Antibody Fv design against a Pontibacillus inner spore coat protein

The target is the inner spore coat protein from Pontibacillus: MNPYQNHYPVYYTPYMLVPVNPLQYQQQIVSRQYPDVTTKKFQESSQAYQNLINDSQIISQRFAESGNLRRKVMRAAQKSDHNTVVHLIQNTGISHPIEVSYNPDSIKVTIMDIEESPTSKLIMALRW

The starting Fv, numbered sequentially along each chain, is: VH: QVQLVQSGAEVKKTGSSVKVSCKASGYKFTSHNIHWVRQAPGQALEWMGHFIPLFSKAKYNDKFKGRVTLTVDRSMSTAYMELSSLRSEDTAMYYCKTFVEDHQYWGQGTMVTVSS VL: DIVMTQSPDSLAVSLGERATINCKSSQSPRYEKYLPRFLTWYQQKPGQPPKLLIYWASIRASGVPDRFSGSGSGTDFTLTISSLQAEDVAVYYCQNNLGRHWTFGQGTKVEIK

Backbone model:
Amino acid sequence: MNPYQNHYPVYYTPYMLVPVNPLQYQQQIVSRQYPDVTTKKFQESSQAYQNLINDSQIISQRFAESGNLRRKVMRAAQKSDHNTVVHLIQNTGISHPIEVSYNPDSIKVTIMDIEESPTSKLIMALRW
Amino acid sequence: QVQLVQSGAEVKKTGSSVKVSCKASGYKFTSHNIHWVRQAPGQALEWMGHFIPLFSKAKYNDKFKGRVTLTVDRSMSTAYMELSSLRSEDTAMYYCKTFVEDHQYWGQGTMVTVSS
Amino acid sequence: DIVMTQSPDSLAVSLGERATINCKSSQSPRYEKYLPRFLTWYQQKPGQPPKLLIYWASIRASGVPDRFSGSGSGTDFTLTISSLQAEDVAVYYCQNNLGRHWTFGQGTKVEIK
């Protein structure tokens, strides 16, 4: 517990912060100790995150390799056919659900590990 | 045309190991994961794991943890599945598969028979 | 672990009649928005590797006849063969490949009555 201490008391009217018992008060603030951190959940989520990275590489490679895929995605986006954009990218062989957003200059693909709590996300932002 | 060609049938004794190969052709081998699925006679399909060439990393079904090793030889475009400490219940047809474009491709299967 | 439960285990249907196979995922209902994207159906004939029929719960793979259809929502999915043909005698499997859970159902054998 990290107490918020006034180490410079001002002896004044009732609005002054005055320790009732300096020794007891001093012992109460002797050390604000941080507990040792445990990193197990962080290690586990960091390892699981590699699965999102894998999916991002699959998507990136498919976009790089296939002009047909790039063309289909861009045309669907031009028509505001959001479902087709999602379908085309989702069906690249990945294991995590995606959502997309885009404007004339770029596309964002959000890859979600919905089995993590809270949900882990990786966002690909690509110019087009 | 995408093709996965597996090594021939194996007869093995309990306690030994088997290594099944899966040679890929007709696509960029490093761009696509290779999955391994087995099927004991008269039983359901069972996913064993997959190999991710981009990271040279395998993911396994926990049921097989410690007994299955998935590897690849990139220069030969060949994936390998090694199953150790064989038991009679490991008698099964072993398949490799991949997903290229919007199609799945399966190897022809490798029958592994484990006997005492 | 995630379990994919099919029903029935076997099914006998007259030629030309409808065959219906159910598949239920043990995953939490909170996955229901995305689970259909990863729900896949396979057909397997003796001595052959499985053949992809349906992906995204309802999209027929290339070359699959119109009589095959998939549907479902939440954690419950259905494969329907609207008019059973002789060549449809096979074992049918559903599969969930969402995230870390790559699980097949136990299979449903479809036979001519």

All structures and binding outcomes here are computed predictions, not measurements.

Q: Round 1 makes heavy-chain H32->F + N33->H + F55->L + D102->E. H32 rests on target R62, N33 grazes target I58, F55 lies against target N54 and Q57, and D102 has no steady contact. How does the variant compare with the start?

A: It probably outperforms the start, and becomes the working design. F32 and L55 keep the same partners, while E102 brushes the target. H33 packs against target I58 and hydrogen-bonds to the G93 backbone, and heavy-chain K57 gains a hydrogen bond to target N54. These bonds may help, though no change is isolated.

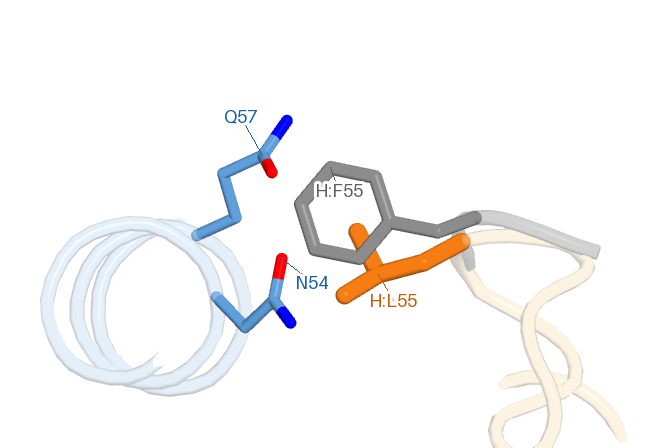
Heavy-chain F55->L near target N54 and Q57, with the old binder laid onto the new pose, the old side chain gray, the new orange and the target blue. Only one of the repeated predictions is pictured each time, with dashes for its possible hydrogen bonds; the text goes by what most predictions agree on, which may be fewer bonds.

Q: Round 2 makes heavy-chain H33->Q + K57->L, replacing the residues bonded to target G93 and N54. Good or bad for binding?

A: Good, by prediction, and both changes carry forward. Q33 keeps the backbone bond but loses the packing on target I58, and L57 only grazes target N54. The contacts do not explain the gain.

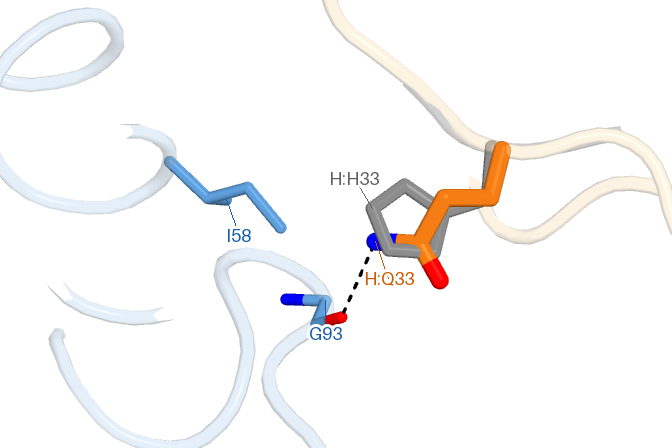
Heavy-chain H33->Q beside target I58 and G93.

Q: Round 3 makes heavy-chain L55->H + light-chain R30->G + Y31->K + W56->A. L55 touches target N54 and Q57, R30 bonds to the target I114 backbone, and Y31 rests on target I114 and E115. W56 covers target V86, H87 and Q90 and hydrogen-bonds to N91. Is the variant expected to bind less well than the working design?

A: Yes, it is predicted to bind less well, and the changes are dropped. K31 forms a salt bridge with target E115, but H55 leaves target N54, G30 loses the backbone bond, and A56 scarcely reaches target H87. Removing a broad ring from the target helix is one plausible cause.

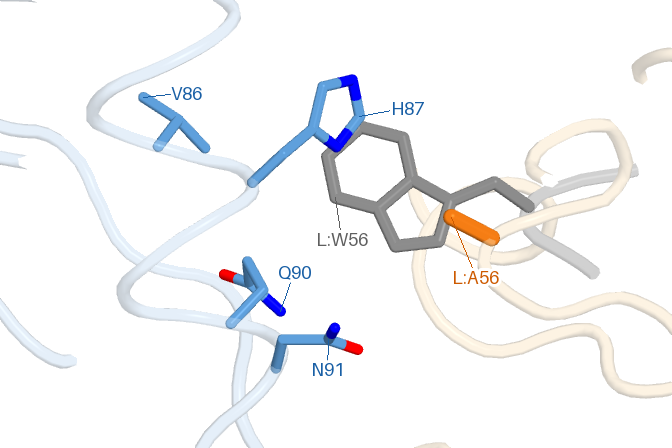
Light-chain W56->A facing target V86, H87, Q90 and N91.

Q: Round 4 makes heavy-chain F99->L + light-chain N97->S. F99 presses against target N91, and N97 skims target S95. Any binding penalty?

A: None is predicted, and no bonus either, so the working design stands. L99 only brushes target N91, S97 loses contact, and hydrogen bonds to target N91 and E115 disappear elsewhere. New packing of light-chain L98 on target P97 may compensate.

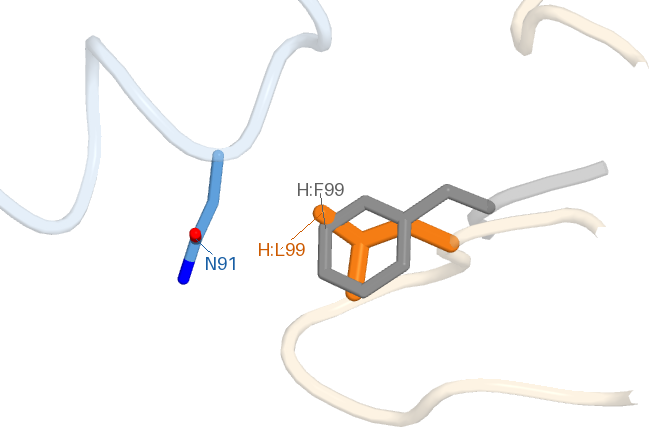
Heavy-chain F99->L next to target N91.

Q: Round 5 makes heavy-chain L57->S + light-chain Y31->H. L57 grazes target N54, and Y31 lies on target I114 and E115. Is this a worse binder than the working design?

A: No, it is predicted to bind about the same, and is not kept. S57 still grazes target N54, and H31 holds only target I114, suggesting that packing on target E115 is dispensable here.

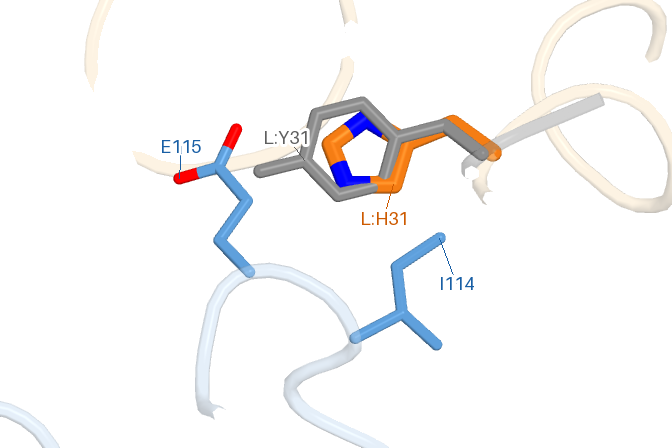
Light-chain Y31->H beside target I114 and E115.

Q: Round 6 makes heavy-chain L57->H + light-chain R37->W. L57 lightly touches target N54. R37 hydrogen-bonds to target Q90 and the I98 backbone, and forms a salt bridge with target E99. How does the variant compare with the working design?

A: It probably underperforms by a wide margin, and is discarded. No reliable binding arrangement emerges, so new contacts are unknown. Tryptophan cannot reproduce arginine's charge or spread of hydrogen bonds, making R37->W the likelier cause.

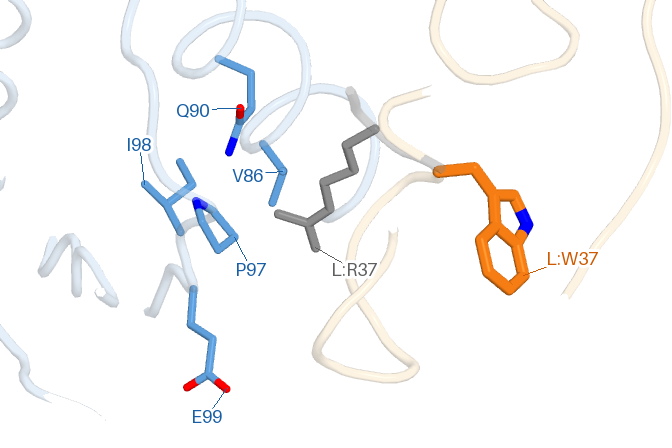
Light-chain R37->W near target Q90, I98 and E99.

Q: Round 7 makes heavy-chain L54->P + light-chain Y31->I. L54 sits against target Q61, and Y31 against target I114 and E115. Good or bad for binding?

A: Neither, as modelled, so the working design stays. P54 still meets target Q61, I31 meets target I114, and light-chain Q27 gains a hydrogen bond to target E115. Smaller nonpolar side chains apparently suffice here.

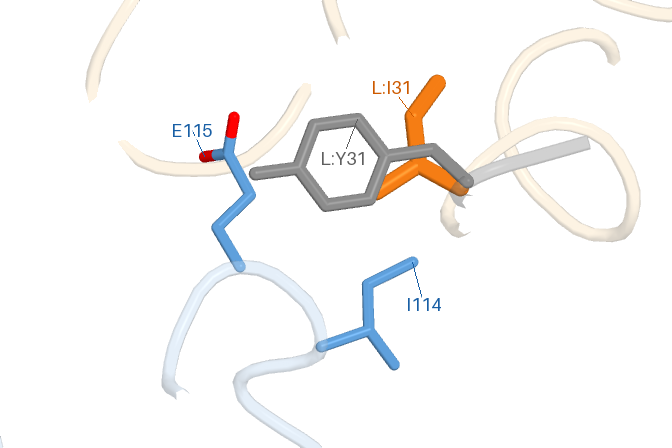
Light-chain Y31->I beside target I114 and E115.

Q: Round 8 makes heavy-chain F32->Y + light-chain Y31->A. F32 leans on target R62, and Y31 on target I114 and E115. Is the variant expected to bind less well?

A: No, comparable binding is predicted, and neither change is kept. Y32 preserves the packing, while A31 hardly reaches target I114. Light-chain R30 adds hydrogen bonds to target T119 and the E116 backbone, perhaps offsetting the missing ring.

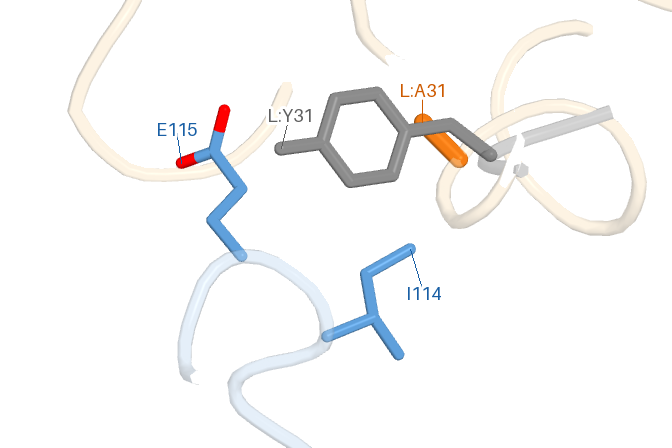
Light-chain Y31->A beside target I114 and E115.

Q: Round 9 makes heavy-chain K28->N + I52->M + light-chain R37->V + H101->K. K28 pairs with target E65, I52 rests on target I58, R37 holds target Q90, I98 and E99, and H101 hydrogen-bonds to target E115. Any binding penalty?

A: Yes, a large predicted penalty, and the working design stands. The variant cannot be placed confidently on the target. Short, nonpolar valine cannot replace R37's polar contacts, which fits round 6, though the other changes may contribute.

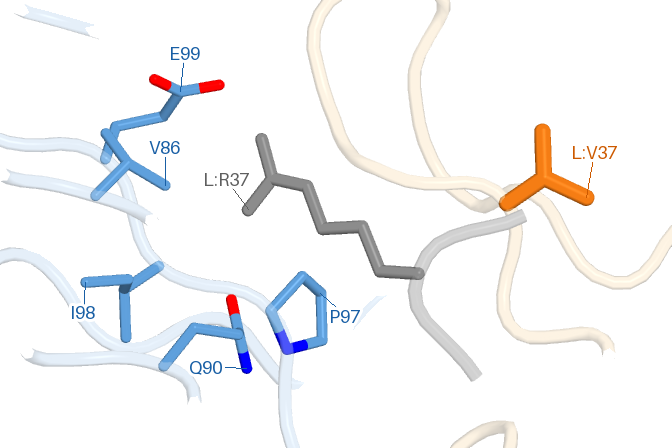
Light-chain R37->V, laid onto the earlier pose, near target Q90, I98 and E99.

Q: Round 10 makes heavy-chain F99->L + light-chain Y31->S + R37->Y + H101->N. The old residues contact, respectively, target N91; I114 and E115; Q90, I98 and E99; and E115. Is this a worse binder?

A: Yes, it is predicted to bind far worse, with no dependable pose, and is dropped. F99->L and several Y31 replacements appear in neutral variants, so suspicion falls on R37, the common factor with rounds 6 and 9, and possibly on H101.

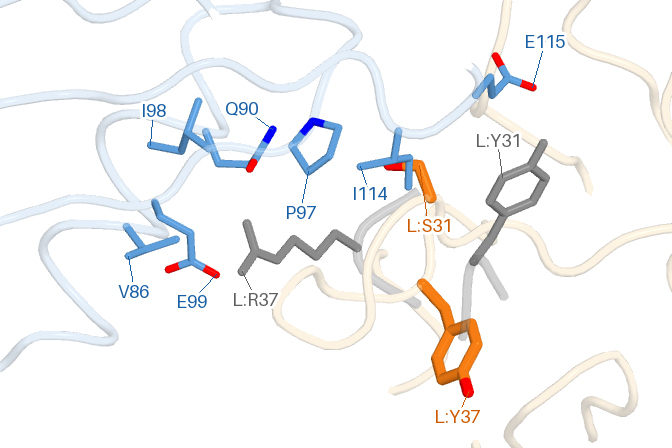
Light-chain R37->Y + Y31->S, laid onto the earlier pose, near target Q90, E99, I114 and E115.

Q: Round 11 makes heavy-chain E101->P + light-chain R100->Y, one in each CDR3 loop. Both old residues form salt bridges, E101 with target R62 and R100 with target D113, E115 and E116. How does the variant compare with the working design?

A: It probably outperforms it, and takes its place. P101 packs against target N91. Y100 settles against target N51, D55, S95 and H96, hydrogen-bonding to D55, while heavy-chain L54, L55 and L57 add packing on the target helix. This fit may outweigh the lost salt bridges, including that between light-chain R37 and target E99. Neither change is tested alone.

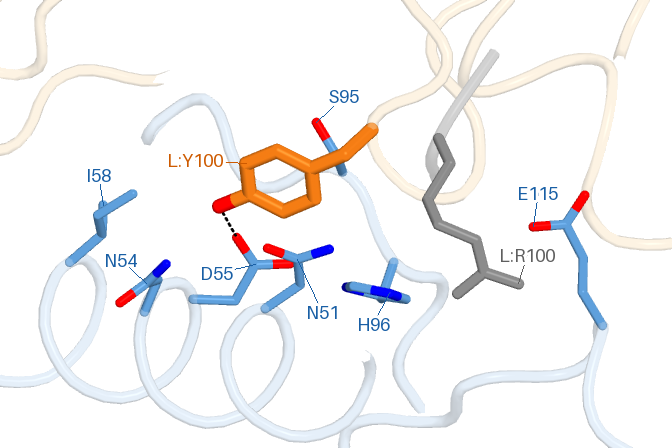
Light-chain R100->Y among target N51, D55, S95, H96 and E115.

Q: Round 12 makes heavy-chain V100->L + P101->D + light-chain R30->M + L98->K. V100 skims target N91 to G93, P101 touches target N91, R30 bonds to the target I114 backbone, and L98 rests on target P97. Good or bad for binding?

A: Very bad, by prediction, and nothing carries forward. With no trustworthy pose, the cause is uncertain, but placing charges at the nonpolar contacts made by P101 and L98 could be costly.

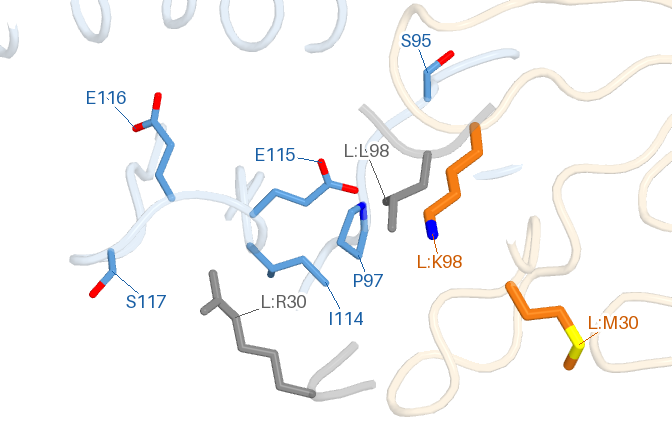
Light-chain L98->K + R30->M near target S95, P97, I114 and E115.

Q: Round 13 makes heavy-chain L57->R + light-chain L98->D. L57 now lies against target N54, and L98 against target P97. Is the variant expected to bind less well?

A: Yes, it is predicted to bind less well, so the working design stays. R57 keeps its packing and adds a hydrogen bond to target N54, but D98 leaves target P97, and heavy-chain K59 loses its bond to target N51. A carboxylate probably suits proline's nonpolar ring poorly.

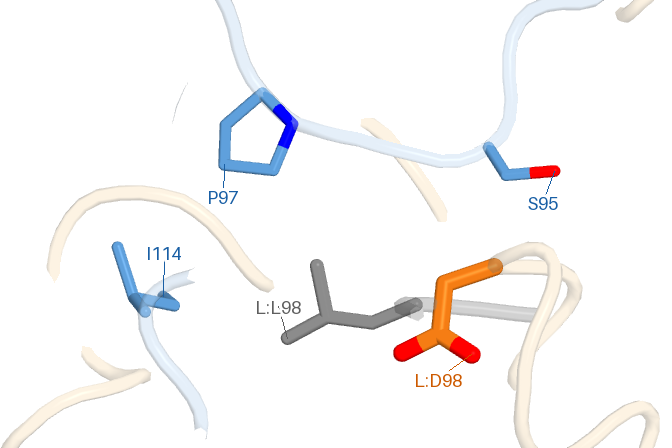
Light-chain L98->D near target S95, P97 and I114.

Q: Round 14 makes light-chain Y31->G + R37->F. Y31 covers target I114 and E115 and bonds to the I114 backbone, while R37 now only brushes target V86, Q90 and I98. Any binding penalty?

A: Yes, a penalty is predicted, and both changes are dropped. G31 loses contact, F37 merely grazes target H87 and Q90, and light-chain Y34, N97 and Y100 each lose an interaction. Flexible glycine may loosen CDR-L1, or R37 may matter more than its contacts suggest.

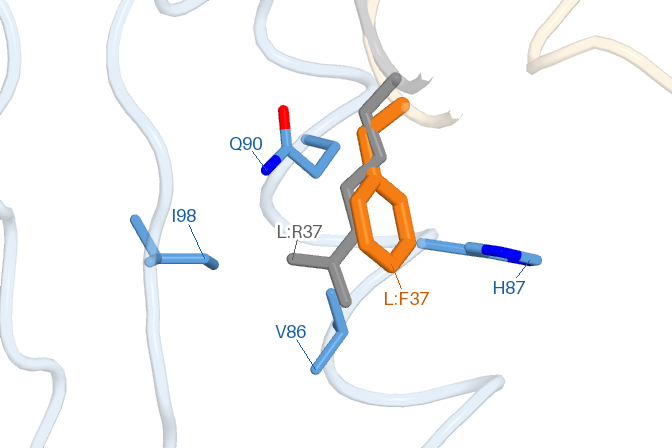
Light-chain R37->F near target V86, H87, Q90 and I98.

Q: Round 15 makes heavy-chain Q33->H + P101->D + light-chain R37->H + Y100->K. Q33 bonds to the target G93 backbone, P101 meets target N91, R37 skims target V86, Q90 and I98, and Y100 spans target N51, D55, S95 and H96. Is this a worse binder?

A: Yes, it is predicted to bind far worse, and is discarded. No convincing complex emerges. H33 is tolerated in round 1, so the other changes are likelier causes, though their shares cannot be separated.

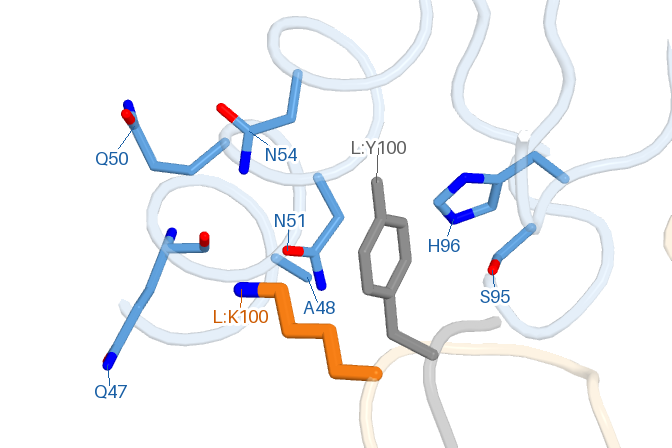
Light-chain Y100->K, laid onto the earlier pose, near target N51, N54, S95 and H96.

The best design comes from round 11 and is predicted to bind far better than the start. It carries heavy-chain H32->F + N33->Q + F55->L + K57->L + E101->P + D102->E + light-chain R100->Y.

Its sequence is: VH: QVQLVQSGAEVKKTGSSVKVSCKASGYKFTSFQIHWVRQAPGQALEWMGHFIPLLSLAKYNDKFKGRVTLTVDRSMSTAYMELSSLRSEDTAMYYCKTFVPEHQYWGQGTMVTVSS VL: DIVMTQSPDSLAVSLGERATINCKSSQSPRYEKYLPRFLTWYQQKPGQPPKLLIYWASIRASGVPDRFSGSGSGTDFTLTISSLQAEDVAVYYCQNNLGYHWTFGQGTKVEIK

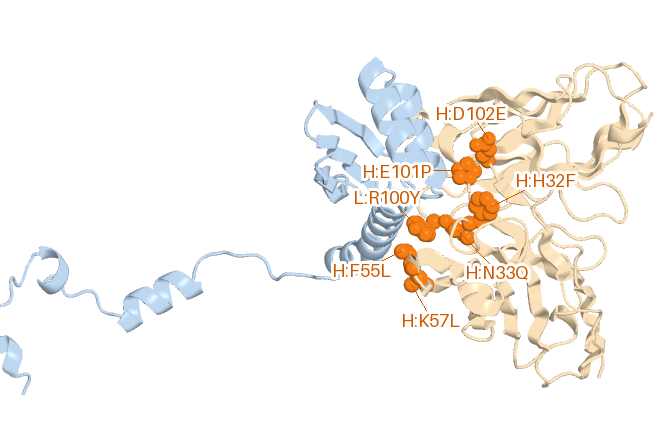
The final complex, with the target pale blue, the binder pale orange and side chains that differ from the start as orange spheres.

Along the target helix from N51 to E65, the predictions favor nonpolar packing by heavy-chain I52, L54, L55 and L57, flanked by polar contacts from K28 and K59. Around target N91 and G93, they favor hydrogen bonds from heavy-chain Q33 and E102, with packing by F99 and P101.

On the light chain, they favor aromatic rings: W56 on the target's H87 to N91 stretch, Y34 and F38 around target P97, and Y100 bridging target D55 and H96. Light-chain L98 supplies nonpolar contact, while G99 and H101 hydrogen-bond to target S95 and E115, respectively. Light-chain position 31 appears tolerant of histidine, isoleucine or alanine, at least before round 11.

The predictions argue against charge at light-chain 98, aspartate at heavy-chain 101, stripping the rings from light-chain 56 or 100, and especially replacing light-chain R37, since every variant lacking it fares worse. Each of these warnings rests on changes made in combination.